User: The target is bacterial large ribosomal subunit protein uL10: MAKTRKQKEALVKDLSERLGKMKAAVLVNYRGISVPQIQELRKKLKEKDADFAIAKNRLFKIALKEKQLECPEEIFKGPLAISFGYKDEVAPSKIIKDFSKENELPEILGGFFEGKYVEKDVIEELAKLPSHEELLARFVYVINAPVSGFVNVLRGNMTGLINALNQIKEGK
The starting design is a 71-residue minibinder: DEEDEKEKEEVEILFEKMDELIEKKKKAGKKISPAFEAIVTIIKRVIGEAAEINPAAALNAAIQLKNVIAN

In silico complex, binder last:
């Protein structure tokens, strides 16, 4: 469906604003995903102050260039969507990975984190993290436990994260 | 409350040491996974928030994270 020049300019402006406000983003190929699935995904993302934008690749390229963001050209080989996370850096990764695991779609291509392109494997590792609220509770709640169990409980709350970090470090 | 401020400052010192350790490893030619760096960044931020609530707990978590980076 063709859009007017004015409509294309409005879309690029909207995308540029989202790119400027985001803390993180996930890049996906949405080929084969149904409209009901897209609406379900948008609903889940909205609950965590994230969203999901579909546009022609050329419009994404223009908006990314305006914000001086780069990604590999392979990202633009298929129909591209971007999920933007504005509050929680992990939420779009987590929601999209969980959705993809259950529905086999969409395909995760990569993302943006800290203003830089990151590969698919980074997005998949971020998706394994507990939510921000759960992480905060782990670091705060356990320390309030009785002194006798203090060290062991704190070590347990960190052990899973530490083991994951060590495996990533050694696995390259 | 001076103890709380001391512990918060120590957390910030540990964050600086973590950044220095990562940079030192990069200068020595060691490869650091981008996923590792991203996760460390997120964990540091959450520890910083925890320090405003319970500085002693945050300090312990920061020590453990620094040890992962150092090793």
């Amino acid at each position: 469906m063709a859009k007017t020049r004015k409509q294309k300019e409005a879309l690029v402006k909207d995308l540029s604003e989202r790119l400027g406000k985001m803390k993180a983003a996930v890049l996906v190929n949405y080929r084969g995903i149904s409209v009901p699935q897209i609406q379900e995904l948008r609903k889940k993302l909205k609950e965590k102050d994230a969203d999901f934008a579909i546009a022609k690749n050329r419009l994404f390229k223009i908006a990314l260039k305006e914000k001086q963001l780069e990604c590999p050209e392979e990202i633009f080989k298929g129909p591209l969507a971007i999920s933007f996370g504005y509050k929680d850096e992990v939420a779009p990764s987590k929601i999209i990975k969980d959705f993809s695991k259950e529905n086999e779609l969409p395909e995760i291509l990569g993302g943006f984190f800290e203003g830089k392109y990151v590969e698919k494997d980074v997005i998949e590792e971020l998706a394994k993290l507990p939510s921000h609220e759960e992480l905060l509770a782990r670091f705060v709640y356990v320390i309030n436990a009785p002194v006798s169990g203090f060290v062991n409980v704190l070590r347990g709350n960190m052990t899973g994260l530490i083991n994951a970090l060590n495996q990533i470090k050694e696995g390259k | 409350d001076e103890e709380d401020e001391k512990e918060k400052e120590e957390v910030e010192i540990l964050f600086e040491k973590m950044d220095e350790l990562i940079e030192k490893k990069k200068k020595a030619g060691k490869k650091i996974s981008p996923a590792f760096e991203a996760i460390v960044t997120i964990i540091k931020r959450v520890i910083g928030e925890a320090a405003e609530i319970n500085p002693a707990a945050a300090l312990n978590a920061a020590i453990q994270l620094k040890n992962v980076i150092a090793n």
Where does it sit?

Reply: Its second and third helices cover a mostly helical, hydrophobic target surface that includes F113, L129, L135, F139, M158 and L165, bordered by charged E89, E114 and K169. The structures, and every verdict on whether binding rises, falls or holds, come from computation rather than measurement. Edits are always in the binder, and residues numbered above 71 are always the target's. Each mutant is built from, and compared with, the best design so far, called the reference.

User: What does A35->G + A38->G + V46->L do?

Reply: A35 rests against V122 and E125, A38 against F113, and V46 against L135, L136 and F139. Computed binding goes down sharply. No reliable placement emerges for the mutant; the glycines may make helix 2 too flexible, though the leucine could share the blame.

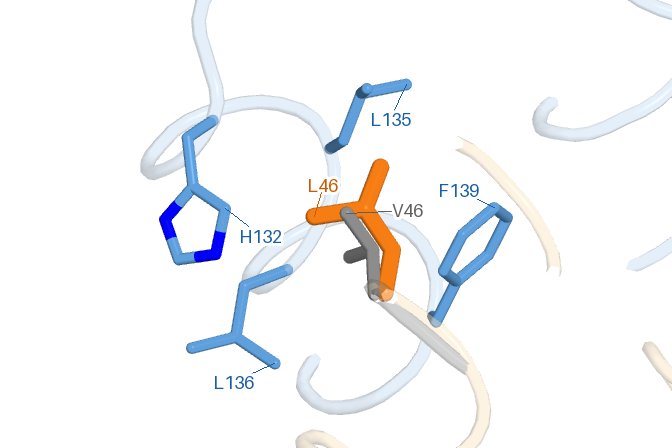
V46->L overlaid on the reference pose near L135, L136 and F139, with the old side chain gray, the new one orange and target residues blue. These views use one predicted model apiece and draw its polar contacts as dashes; the text follows the consensus of the predictions, so the two can differ.

User: And S33->A + A35->V + V68->S?

Reply: S33 grazes I168 and K172, A35 meets V122 and E125, and V68 contacts I162 and L165, with a backbone hydrogen bond to K169. The set is predicted to be very damaging. Its binding mode is uncertain, but valine may crowd position 35, and serine offers less hydrophobic surface at 68.

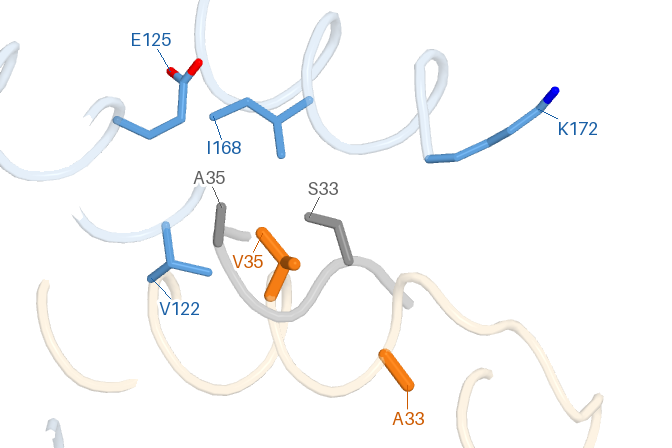
A35->V and S33->A overlaid on the reference pose, with V122, E125, I168 and K172.

User: What about E10->Q + I69->V?

Reply: E10 has no lasting target contact, and I69 only brushes K169. This pair is predicted to be advantageous, and the mutant becomes the reference. Neither new residue touches the target consistently, so the contacts do not explain the gain.

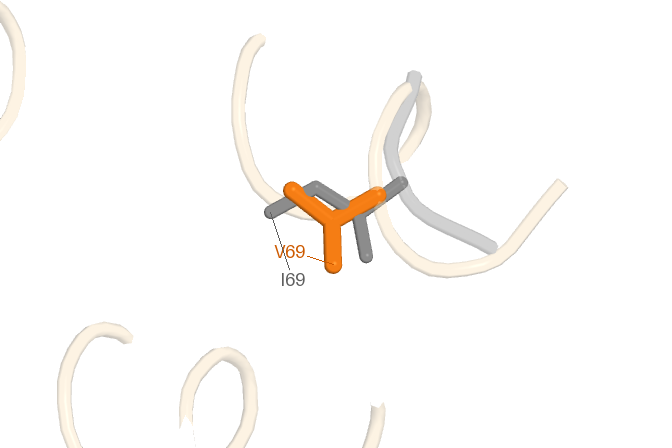
I69->V, with no target residue close enough to draw.

User: How does A35->V + I43->Q fare?

Reply: A35 lies against V122 and E125, and I43 against F139. The edits are predicted to destabilize the complex greatly, leaving no dependable pose. A polar amide probably suits the hydrophobic surroundings of F139 poorly, although A35->V also appears in an earlier losing mutant.

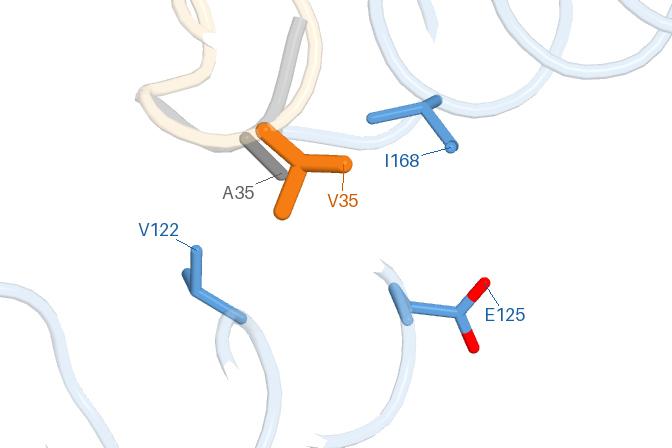
A35->V beside V122, E125 and I168.

User: What happens with A35->L + L65->Y?

Reply: A35 contacts V122 and E125, while L65 just reaches M158 and L165. Computed binding goes down. L35 adds L126 and I168, and Y65 meets F139, L161, I162 and L165, but binder I42 loses L129, A61 loses M158, and R45 nears the target's like-charged K23. The added bulk may shift the binder at the expense of existing packing.

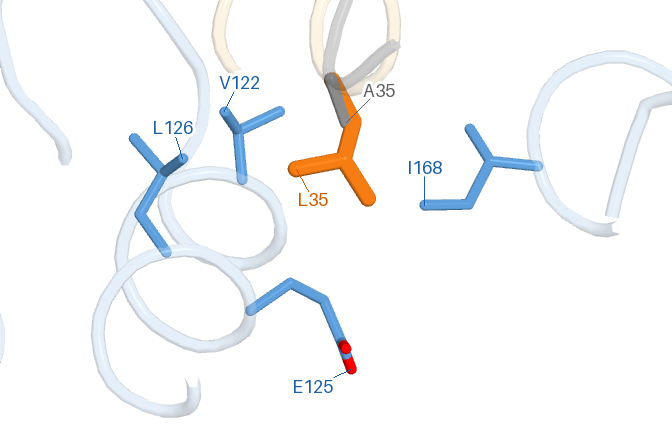
A35->L among V122, E125, L126 and I168.

User: And I39->V + I53->F?

Reply: I39 sits against E125, L129 and L165, and I53 against L136 and V140. Here computed binding falls steeply. V39 loses E125 and F53 makes no steady contact, although binder I43 picks up L165. Thinner packing at both edited sites is the likely cost.

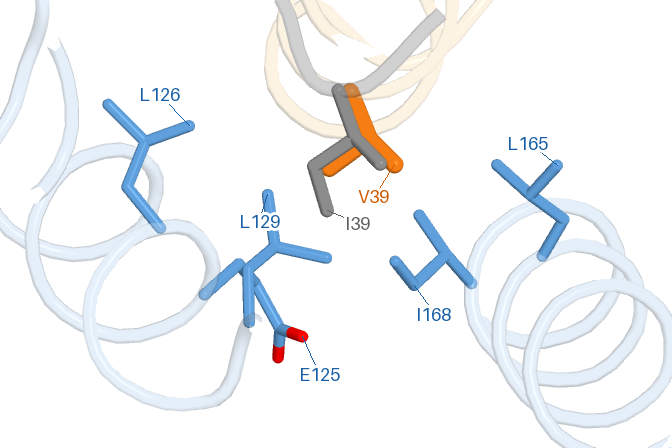
I39->V with E125, L129 and L165.

User: What of I39->T + V68->F?

Reply: I39 touches E125, L129 and L165; V68 touches I162 and L165 and has its backbone bond to K169. The pair is predicted to be damaging. T39 trades E125 for I168, and F68 gains N166 but loses the K169 bond. Binder I42 also moves from L129 to L126, and I43 reaches L165. A hydroxyl among leucines, or the missing bond, may outweigh the additions.

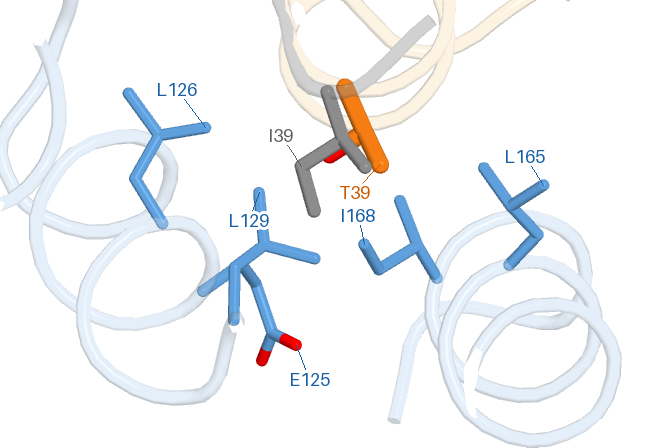
I39->T with E125, L129, L165 and I168.

User: How about P34->A + R45->Y + A50->G?

Reply: P34 skims V122, R45 forms salt bridges with E89 and E114, and A50 leans on F139. The combination is predicted to destabilize the complex severely. No trustworthy arrangement results; tyrosine cannot replace the positive charge, and glycine may loosen the helix.

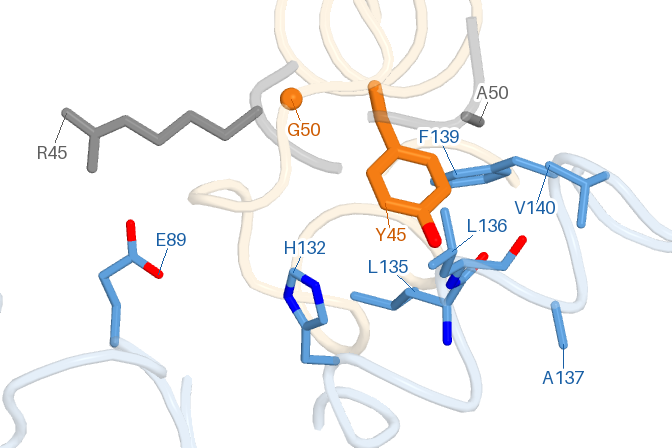
R45->Y and A50->G overlaid on the reference pose near E89, H132 and F139.

User: And R45->N + E49->A + I53->V + L65->M?

Reply: R45 pairs with E89 and E114, E49 hydrogen-bonds to H132, I53 covers L136 and V140, and L65 lightly touches M158 and L165. Computed binding drops a long way, and the pose is unresolved. Removing the salt bridges and hydrogen bond together plausibly costs the binder its polar anchoring.

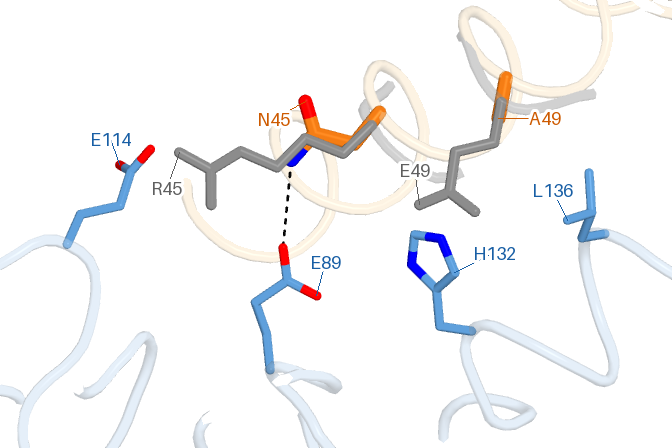
R45->N and E49->A with E89, E114, H132 and L136.

User: What does V40->S + I42->E + I43->L + N54->M give?

Reply: V40 grazes L165, I42 contacts E89, F113 and L129, and I43 meets F139. N54 touches V140 and hydrogen-bonds to its backbone. These edits are predicted to be highly damaging, with no clear binding mode. One suspect is glutamate at 42, which would bring negative charge between hydrophobic residues and acidic E89.

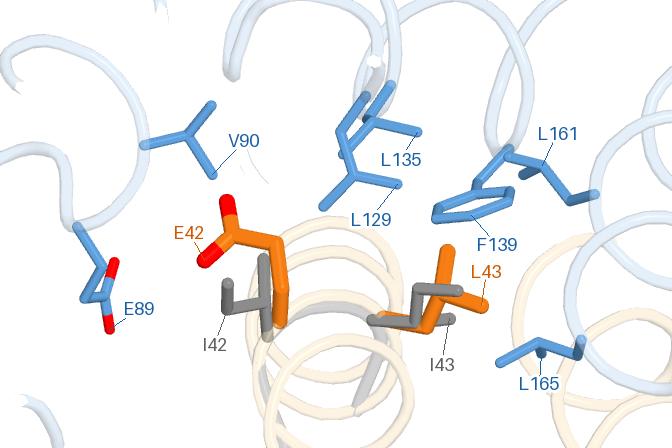
I42->E and I43->L overlaid on the reference pose near E89, L129 and F139.

User: And P34->H + I39->E + R45->E + A58->Q?

Reply: P34 and A58 make glancing contact with V122 and F139 respectively, I39 lies against E125, L129 and L165, and R45 bridges to E89 and E114. Computed binding goes far down. The new contacts are uncertain, but both glutamates would face acidic target residues, so repulsion is likely.

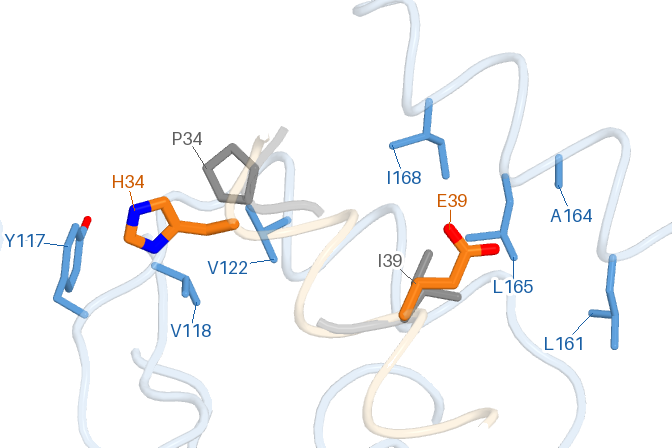
I39->E and P34->H overlaid on the reference pose near V122, L165 and I168.

User: What about I43->M + V46->R + A61->N?

Reply: All three touch F139, with V46 also meeting L135 and L136, and A61 meeting M158. The edits are predicted to stabilize the complex, making this mutant the reference. M43 keeps F139 and extends to M158, L161 and L165. R46 forms a salt bridge with E89 while lying along H132, L135 and F139, and N61 adds a hydrogen bond to the F139 backbone. Binder A50 also gains V140, and A57 gains V142. Deeper hydrophobic reach and well-matched polar groups may both help, but no edit can be credited alone.

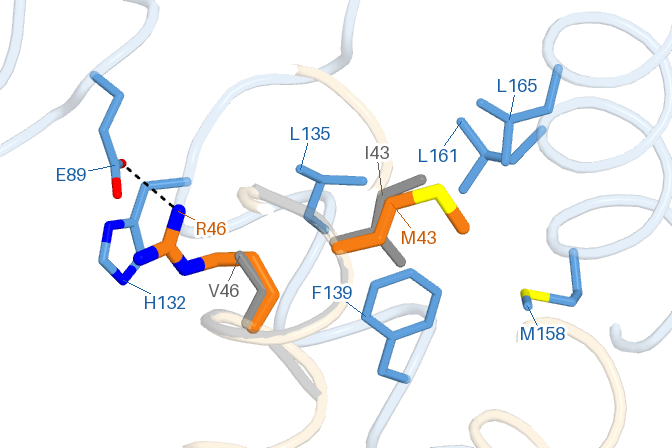
V46->R and I43->M with E89, H132, F139, M158 and L165.

User: How does I39->V + R46->Y compare?

Reply: I39 now contacts L129 and L165, while R46 pairs with E89 and lies along H132, L135 and F139. A large fall in computed binding follows, without a settled pose. Tyrosine gives up the salt bridge and valine shortens a packing side chain; either could matter.

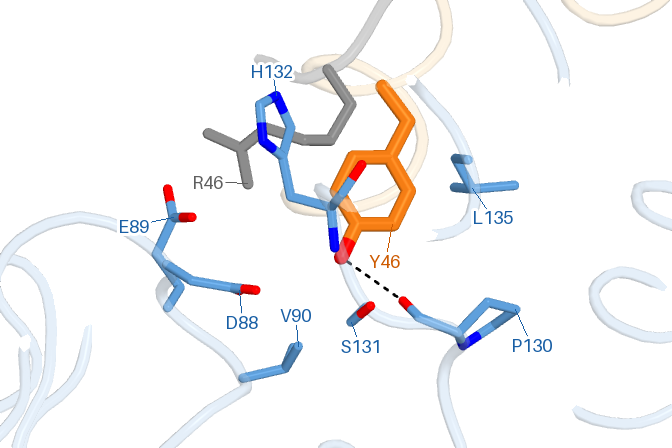
R46->Y near E89, H132 and L135.

User: And A38->V + I39->V + I42->L + A57->L?

Reply: A38 meets F113; I39 meets L129 and L165; I42 meets E89, F113 and L129; and A57 meets V140 and V142. The set is predicted to be severely damaging, and the binder cannot be placed reliably. Every edit stays hydrophobic, which suggests that size and branching matter too.

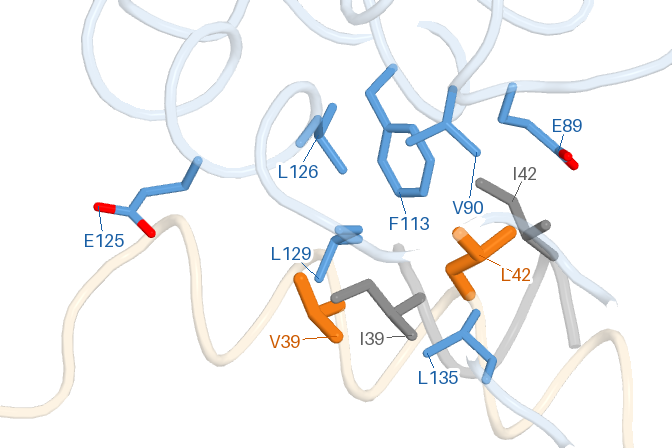
I42->L and I39->V with E89, F113, E125 and L129.

User: What comes of F36->Y + I47->V + L65->V?

Reply: F36 rests on L165 and K169, I47 rests on F139, and L65 brushes M158 and L165. The edits are predicted to destabilize the complex strongly. With the geometry uncertain, possible causes include an awkwardly buried tyrosine hydroxyl and gaps left by the smaller valines.

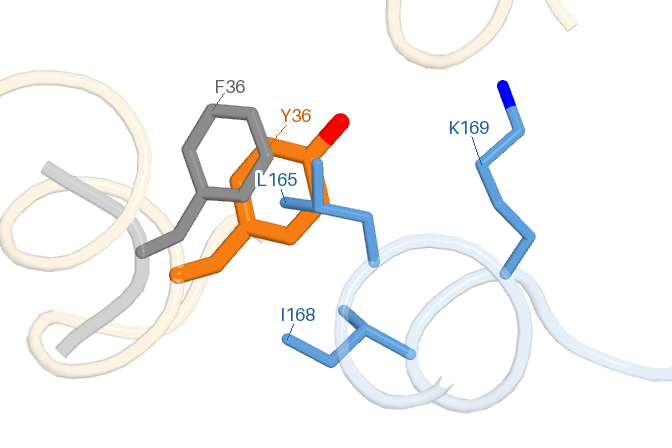
F36->Y beside L165, I168 and K169.

User: And A35->R + R45->M + A57->G + V68->K?

Reply: A35 contacts V122 and E125, R45 pairs with E89 and E114, A57 touches V140 and V142, and V68 engages I162, L165 and K169. Computed binding goes down heavily, and no convincing pose appears. The mutant removes a paired charge and puts long charged side chains at compact packing sites, both probably costly.

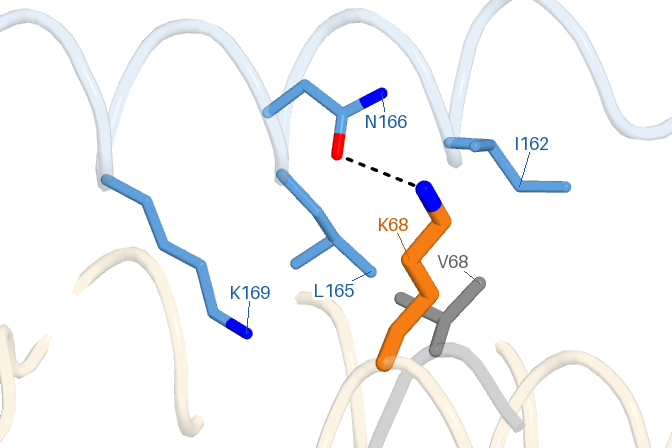
V68->K with I162, L165, N166 and K169.

User: What does D1->S + K30->E + A38->P + M43->F do?

Reply: D1 and K30 have no persistent target contact, A38 touches F113, and M43 touches F139, M158, L161 and L165. Computed binding goes up, and the mutant becomes the reference. F43 gives up M158 but adds L129 and L135, P38 keeps F113, and S1 and E30 remain without steady partners. Binder S33 and P34 settle against I168 and V122, while A57 loses V142, Q64 loses M158, and R46 approaches the target's like-charged K23. The aromatic ring may fill the hydrophobic center better, though its effect is not isolated.

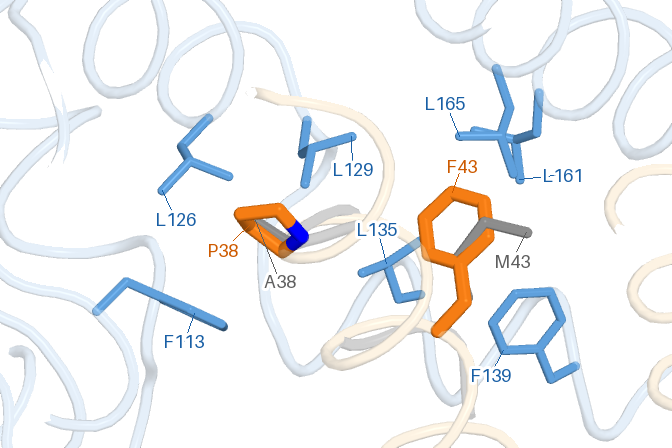
M43->F and A38->P with F113, L129, L135, F139 and L165.

User: Which design comes out best overall?

Reply: That mutant does, with predicted binding far above the start and a confidently modelled interface. It carries D1->S + E10->Q + K30->E + A38->P + I43->F + V46->R + A61->N + I69->V.
Its sequence is: SEEDEKEKEQVEILFEKMDELIEKKKKAGEKISPAFEPIVTIFKRRIGEAAEINPAAALNNAIQLKNVVAN

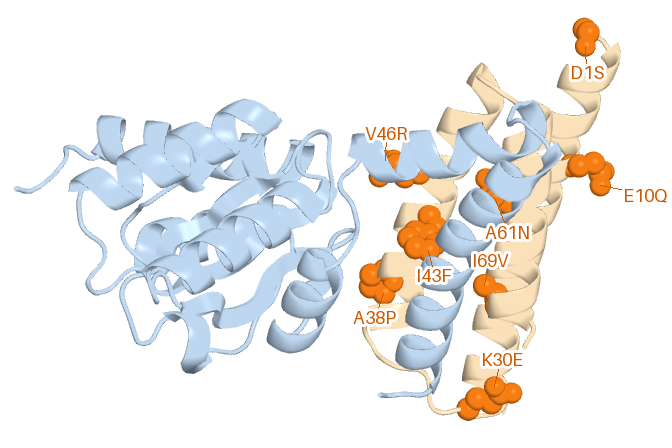
The final complex, with the target pale blue, the binder pale orange and side chains that differ from the start as orange spheres.

User: What does this target want from a binder?

Reply: The predictions favor a closely fitted hydrophobic face: phenylalanine at 36 against L165, isoleucines at 39 and 42 around L129, and methionine or phenylalanine at 43 reaching from F139 to L161 and L165. Binder I47, A50, I53 and A57 extend that face over L136, F139 and V140, and V68 covers I162 and L165. Compact residues suit the start of helix 2, with alanine at 35 and alanine or proline at 38.

Around that face, they favor polar groups with specific partners: arginine at 45 for E89 and E114, arginine at 46 for E89, glutamate at 49 for H132, and asparagines at 54 and 61 for the backbone of V140 and F139.

They disfavor losing either arginine, placing polar or acidic side chains at 39, 42 or 43, shortening I39, enlarging A35, replacing V68, and adding glycines to the interface helices. Because every mutant combines edits, these preferences for individual positions remain inferences.